Fitting a minibinder to a HicB-like antitoxin

This site asks a binder to handle several kinds of chemistry at once. Valines on a strand and a phenylalanine on a helix offer greasy surface, nearby loops expose polar backbone, and acidic side chains lie scattered around both. The target is a HicB-like antitoxin domain protein from a toxin-antitoxin system, and the binder is a helical miniprotein of 85 residues. All structures and binding outcomes here come from computation rather than measurement.

Target sequence: MRYTVVIEKGETSYGAYVPDLPGCVAVGETLEEIKQMIAEAIEFHLEGMLEDGLPIPKPTSIAHEVEVANYIKT

Starting binder: SPKDEEIIEALKEFIEAKANDRPEAAEIAERLYNLVEENVDARKFRMQARTIYILMKTGEHKPHKEDLILAAKMMLKAFIRMINQ

Modelled complex:
Amino acid sequence: MRYTVVIEKGETSYGAYVPDLPGCVAVGETLEEIKQMIAEAIEFHLEGMLEDGLPIPKPTSIAHEVEVANYIKT
Amino acid sequence: SPKDEEIIEALKEFIEAKANDRPEAAEIAERLYNLVEENVDARKFRMQARTIYILMKTGEHKPHKEDLILAAKMMLKAFIRMINQ
């Protein structure tokens, strides 16, 4: 089972969230760390849902990228 | 334990403060992180406490208010379950 993760680059840290798991968030100092931290956050989130007797949300979100023209030289 | 109770109290205070958009929510998140760092029984929760603290401190990322409240509520439930075992 795979959940889509969105990673956001900030000035001092990376953040991540999971569209299909509201409240599942993580931070990390590097791209490698944030990938690890969000994986651990997902496990923590799902374990909590199971212990509460809640249904596990099915992963329904997918990510799509669209290339756009370069607007840097205007 | 008295240390465990401080963490529970800080989590409840954060949830209430953030739900009411109170400015002290960021200071409560910092206190929560410090309490979790100091408590050996709470070490499994260090990542979650750090996440809430950094998100509140920096404002660099776009967590919705509800995401932070939910993260804190799930941490509170998990912590209470752990200390009651």

Each trial makes substitutions in the incumbent, the best binder so far, and is judged against it.

Trial 1 is E60S+R81E. The binder's Glu60 hydrogen bonds to the target's loop at Thr12 and Ser13, while its Arg81 forms salt bridges with target Glu51 and Asp52. If the binder takes on both, its engagement is predicted to be severely impaired. Ser60 loses the loop bonds and Glu81 faces like charges, so either could be responsible.

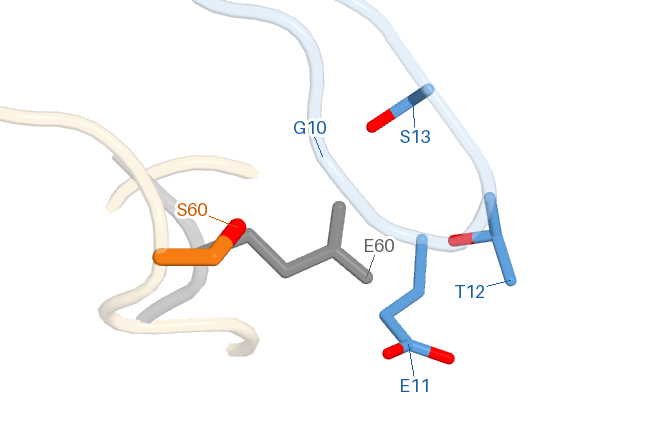
E60S beside target Gly10, Glu11, Thr12 and Ser13, with the old side chain gray, the new one orange and target residues blue. These views use one predicted model apiece and draw its polar contacts as dashes; the text goes by what most predictions agree on, which may be fewer bonds.

Trial 2, Q48N, shortens a glutamine on the binder's third helix that rests against target Phe44. After Q48N, the predicted affinity is about the same, and the incumbent stays. Asn48 makes no lasting contact, which suggests the glutamine's contribution is small.

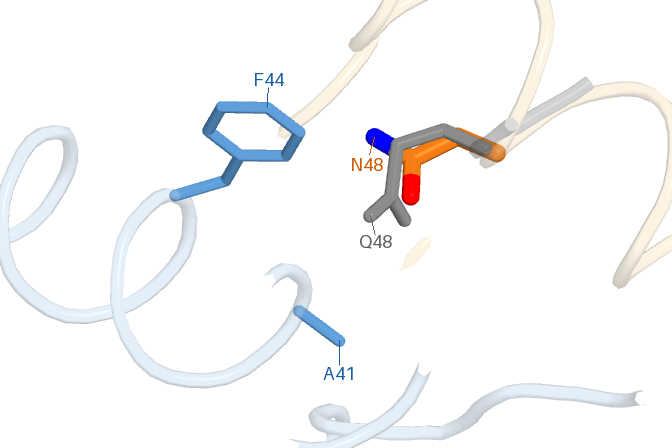
Q48N near target Ala41 and Phe44.

Trial 3, M74H, replaces a methionine on the binder's fourth helix that lies against target His45 and Gly48. For M74H, computed binding is higher, and this becomes the incumbent. His74 keeps those neighbors, reaches target Phe44 and hydrogen bonds to the His45 backbone. A ring that both packs and bonds may suit this partly polar spot.

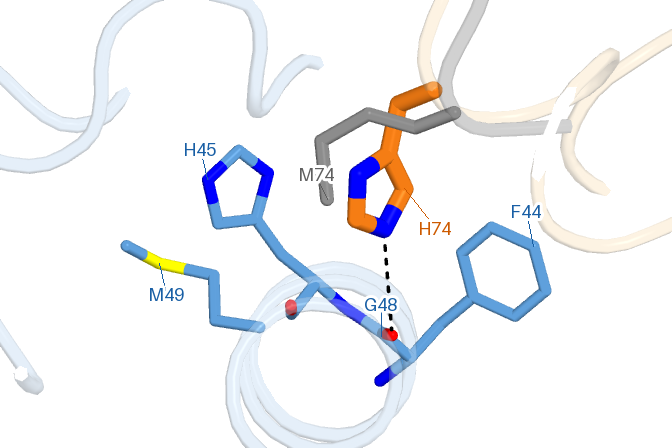
M74H with target Phe44, His45, Gly48 and Met49.

Trial 4, H64F, changes a binder loop histidine that has no regular partner on the target. With this substitution, engagement is expected to be impaired. Phe64 meets target Tyr17, but the binder loses its Arg50 salt bridge to target Glu29 and its Ala78 contact with target Phe44, apparently a poor trade.

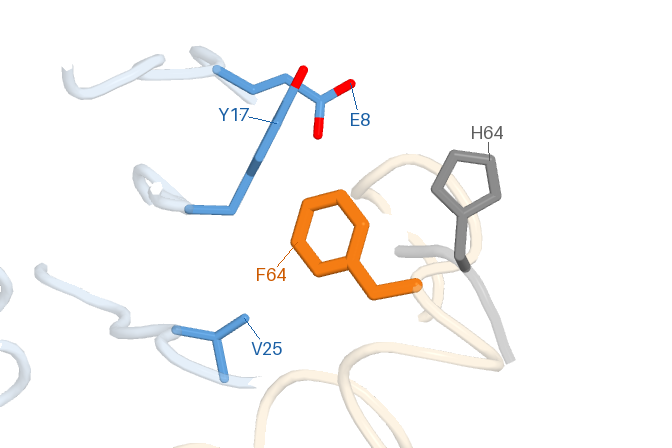
H64F with target Glu8, Tyr17 and Val25.

Trial 5 is D4E+Q48S. The binder's Asp4, on the first helix, has no target partner, and its Gln48 touches target Phe44. After both changes, modelled affinity is higher, and they join M74H in the incumbent. Glu4 stays out of contact and Ser48 only grazes Phe44. However, binder Arg43 now pairs with target Glu40, and binder Lys44 lies against Phe44 while pairing with target Glu47. The smaller serine may make room for them, though neither substitution is tested alone.

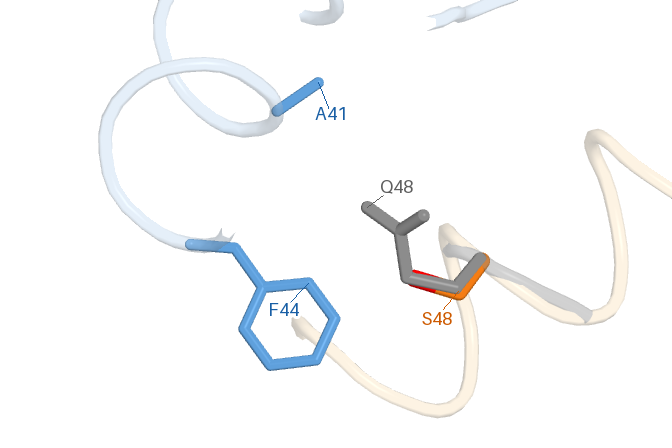
Q48S near target Ala41 and Phe44.

Trial 6 tries H64F in this new incumbent, where binder His64 still lacks a partner. Predicted binding is much lower. Phe64 finds no stable contact either, the binder shifts, and its Arg43 and Arg50 salt bridges break. The substitution may disturb how the loop seats the binder.

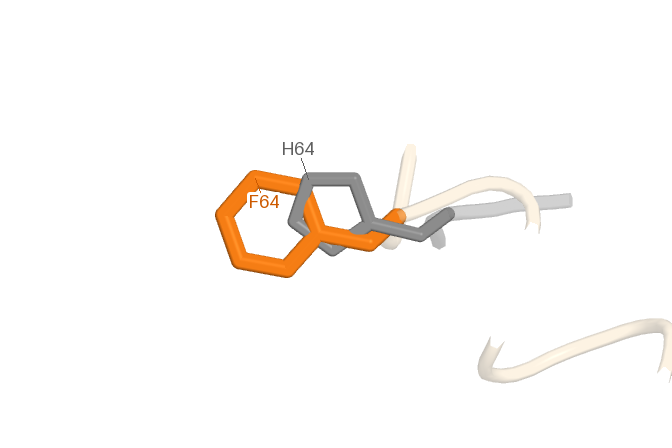
H64F, with no target residue close enough to draw.

Trial 7, A71L+I80K, alters the binder's fourth helix, where Ala71 brushes target Gly23 and Val25 and Ile80 makes no contact. If the binder takes on this pair, its engagement is predicted to weaken. Neither new side chain gains a partner, while binder Leu55 leaves target Val25 and binder Arg43 loses its bridge. Leucine's bulk might be nudging the helices.

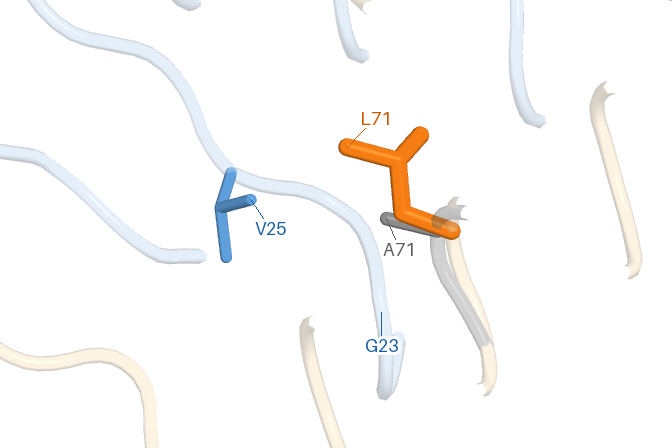
A71L facing target Gly23 and Val25.

Trial 8, H61F, replaces a binder loop histidine that hydrogen bonds to target Ser13 and Gly15 and leans on Tyr14. After H61F, computed affinity is essentially unchanged, and histidine is retained. Phe61 lies across target Glu8, Gly10, Tyr14 and Gly15, so broader packing plausibly offsets the lost bonds.

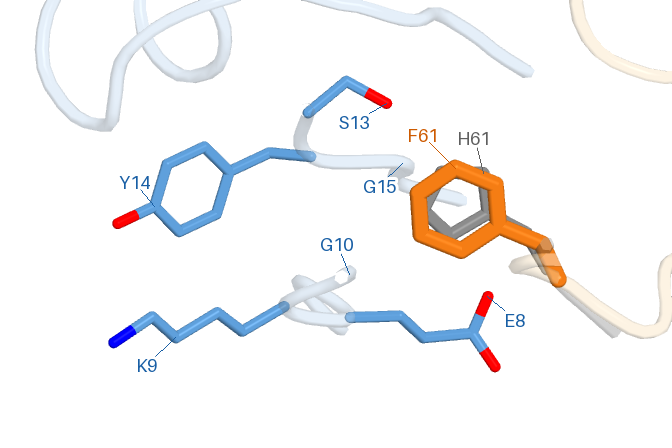
H61F among target Glu8, Gly10, Ser13, Tyr14 and Gly15.

Trial 9, N34K+H64F, changes a second-helix asparagine and the loop histidine, neither in steady touch with the target. For this pair, modelled binding is far lower. Lys34 makes no contact, while Phe64 settles against target Gly15, Ala16, Tyr17 and Val25. The binder's Arg43 and Arg50 bridges disappear. Every Phe64 variant loses the Arg50 bridge, suggesting that the ring carries a cost elsewhere however well it packs.

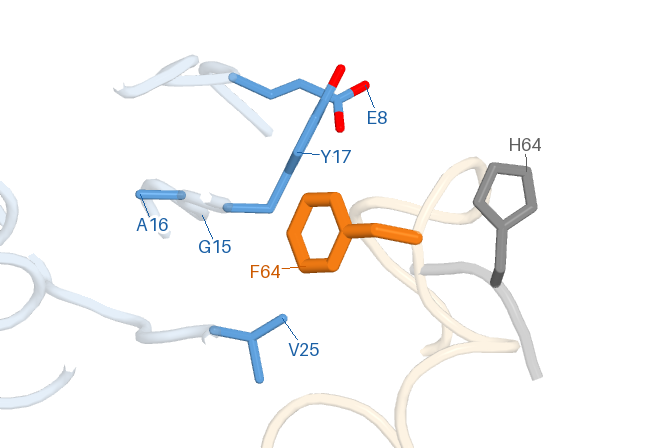
H64F with target Gly15, Ala16, Tyr17 and Val25.

Trial 10 is E60S+L70Y. Binder Glu60 holds the target's Thr12 loop, and binder Leu70, on the fourth helix, touches target Pro22. With both substitutions, engagement is expected to be greatly impaired. No reliable bound arrangement emerges, so contacts cannot explain the result, although E60S also features in the steep drop of trial 1.

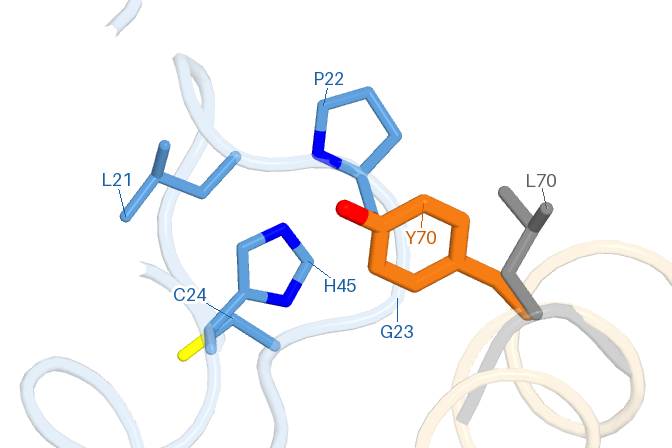
L70Y laid onto the earlier design's pose, near target Pro22, Gly23 and His45.

Trial 11, T51I+L55F, enlarges two third-helix residues that cover the target's strand at Val25 and Val27. After these changes, predicted affinity is far lower. The binder cannot be placed with confidence, so overcrowding against the strand is only a guess.

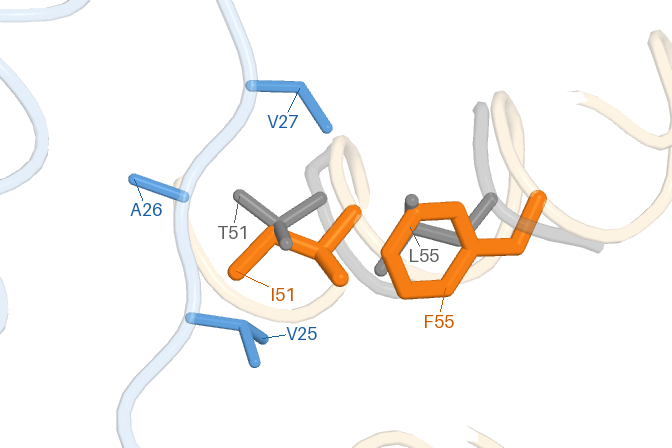
T51I+L55F with target Val25, Ala26 and Val27.

Trial 12, T58Q, lengthens a third-helix threonine that just reaches target Thr12. For T58Q, computed binding is much lower. Gln58 gains a hydrogen bond to target Ser13, but the binder moves, losing its Arg43 and Lys44 bridges and its Met47 contact with target Met37. Accommodating the longer side chain seems to unseat the rest of the helix.

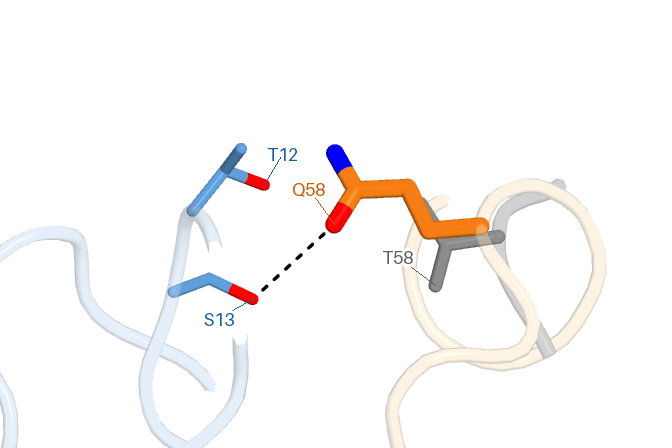
T58Q beside target Thr12 and Ser13.

Trial 13, E60D, shortens the binder's acid that bonds to target Thr12 and Ser13. If the binder takes on E60D, its engagement is predicted to be preserved, and the incumbent stands. Asp60 gives up Ser13 and sits near the like charge of target Glu11, but still bonds to Thr12, which appears to be enough.

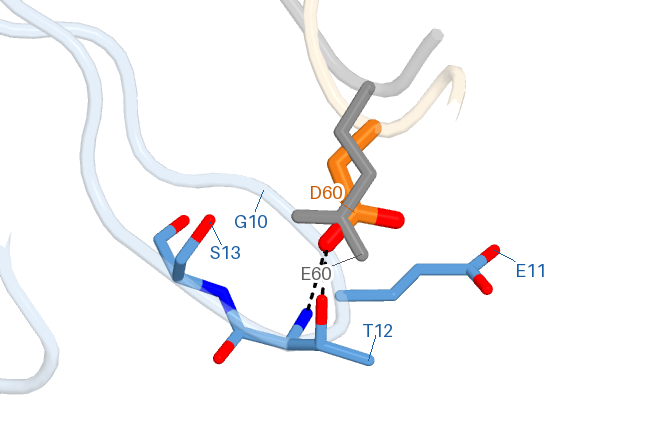
E60D with target Gly10, Glu11, Thr12 and Ser13.

Trial 14 is S48E+L70T. Binder Ser48 skims target Phe44, and binder Leu70 rests on target Pro22. After this pair, modelled affinity is far lower. Thr70 touches target Gly23 instead, and Glu48 presses on Phe44, while binder Lys44 leaves that ring and the binder's Arg43 and Lys44 bridges vanish. Glutamate may displace the lysine, but the two substitutions cannot be separated.

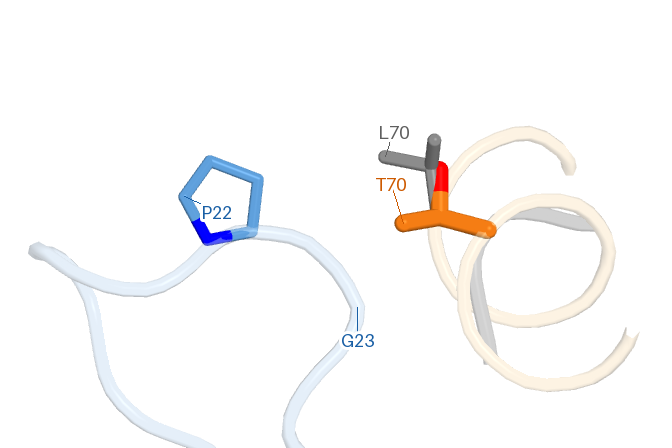
L70T near target Pro22 and Gly23.

Trial 15, E60D+A71L, changes the binder's loop-bonding glutamate and its alanine beside target Gly23 and Val25. For this combination, predicted binding is much lower. Asp60 still holds target Thr12, but binder Arg43 and Leu55 lose the same contacts as in trial 7. Since E60D alone is tolerated, suspicion falls on Leu71, by itself or together with the shorter acid.

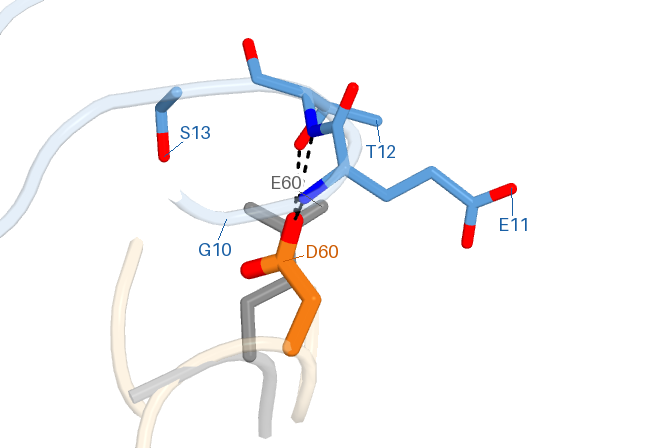
E60D alongside target Gly10 through Ser13.

Trial 16 is K44F+D67W. Binder Lys44 contacts target Phe44 and Glu47, and binder Asp67, on the fourth helix, bonds to the backbone of target Gly23. With both aromatics, engagement is expected to be badly impaired. Trp67 spreads over the target from Tyr17 to Val25, and the new phenylalanine meets target Phe44. That packing probably fails to repay the lost salt bridge, hydrogen bond and third-helix contacts.

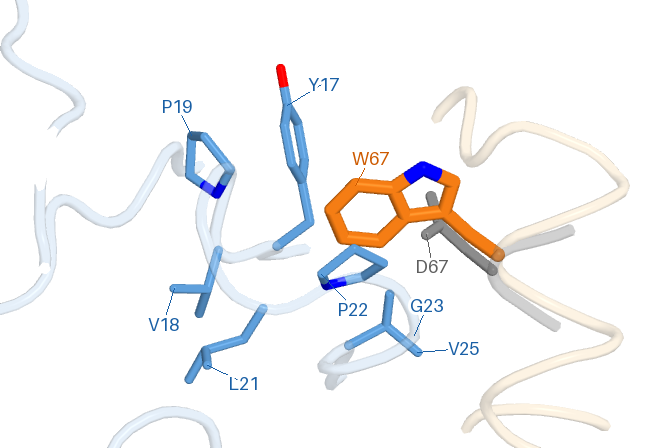
D67W with target Tyr17, Pro19, Pro22, Gly23 and Val25.

Trial 17, E60A+R81K, replaces the binder's loop-bonding glutamate and its arginine beside target Glu51 and Asp52. After both, computed affinity is far lower. Lys81 keeps the Asp52 bridge, whereas Ala60 lets go of the loop, and the binder's Arg43 and Lys44 bridges also break. Removing the acid is the likelier cause.

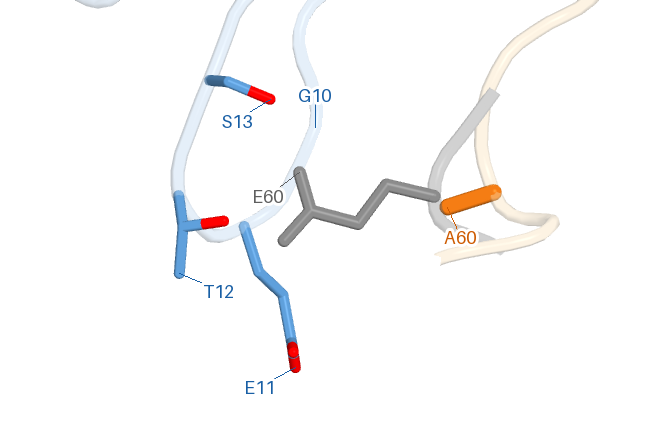
E60A near target Gly10, Glu11, Thr12 and Ser13.

Trial 18, M47I, swaps a third-helix methionine lying on target Met37, Glu40 and Ala41. For M47I, predicted binding is steady, and the incumbent remains. Ile47 keeps Met37 and Glu40, while binder Arg50 switches from target Glu29 to Glu33. Either hydrophobic side chain seems adequate here.

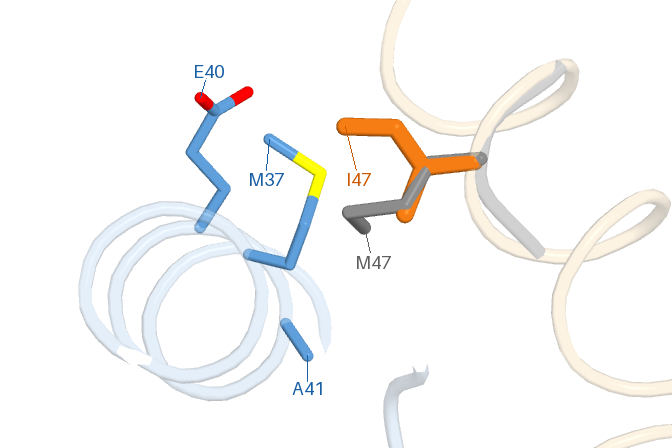
M47I with target Met37, Glu40 and Ala41.

The best design overall is the incumbent from trial 5, carrying D4E+Q48S+M74H. It is predicted to bind better than the starting design, with a confidently modelled interface.

Final binder: SPKEEEIIEALKEFIEAKANDRPEAAEIAERLYNLVEENVDARKFRMSARTIYILMKTGEHKPHKEDLILAAKHMLKAFIRMINQ

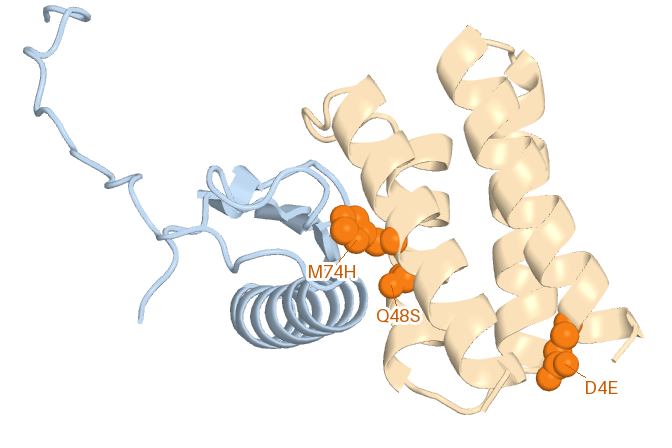
The final complex, with the target pale blue, the binder pale orange and the side chains changed by D4E+Q48S+M74H as orange spheres.

The predictions favor a binder whose third helix covers the target's greasy surface with moderately sized side chains: methionine or isoleucine at 47, and Thr51, Ile54 and Leu55 over the strand valines. Around these, positive charges at binder positions 43, 44, 50, 77 and 81 meet the target's acids. The binder's loop does best with an acid at 60 to bond with target Thr12, and accepts histidine or phenylalanine at 61. Histidine is favored at 74, against target His45, though its hydrogen bond is absent from the final model. Serine at 48 appears to leave target Phe44 open to binder Lys44.

The predictions disfavor phenylalanine at binder position 64 and glutamine at 58. Paired substitutions, with less certainty, argue against leucine at 71, extra bulk at 51 and 55, acids at 48 or 81, and replacing the binder's Lys44, Asp67 or Leu70. Above all, they warn against gaining a local contact at the expense of the salt bridges along the third helix.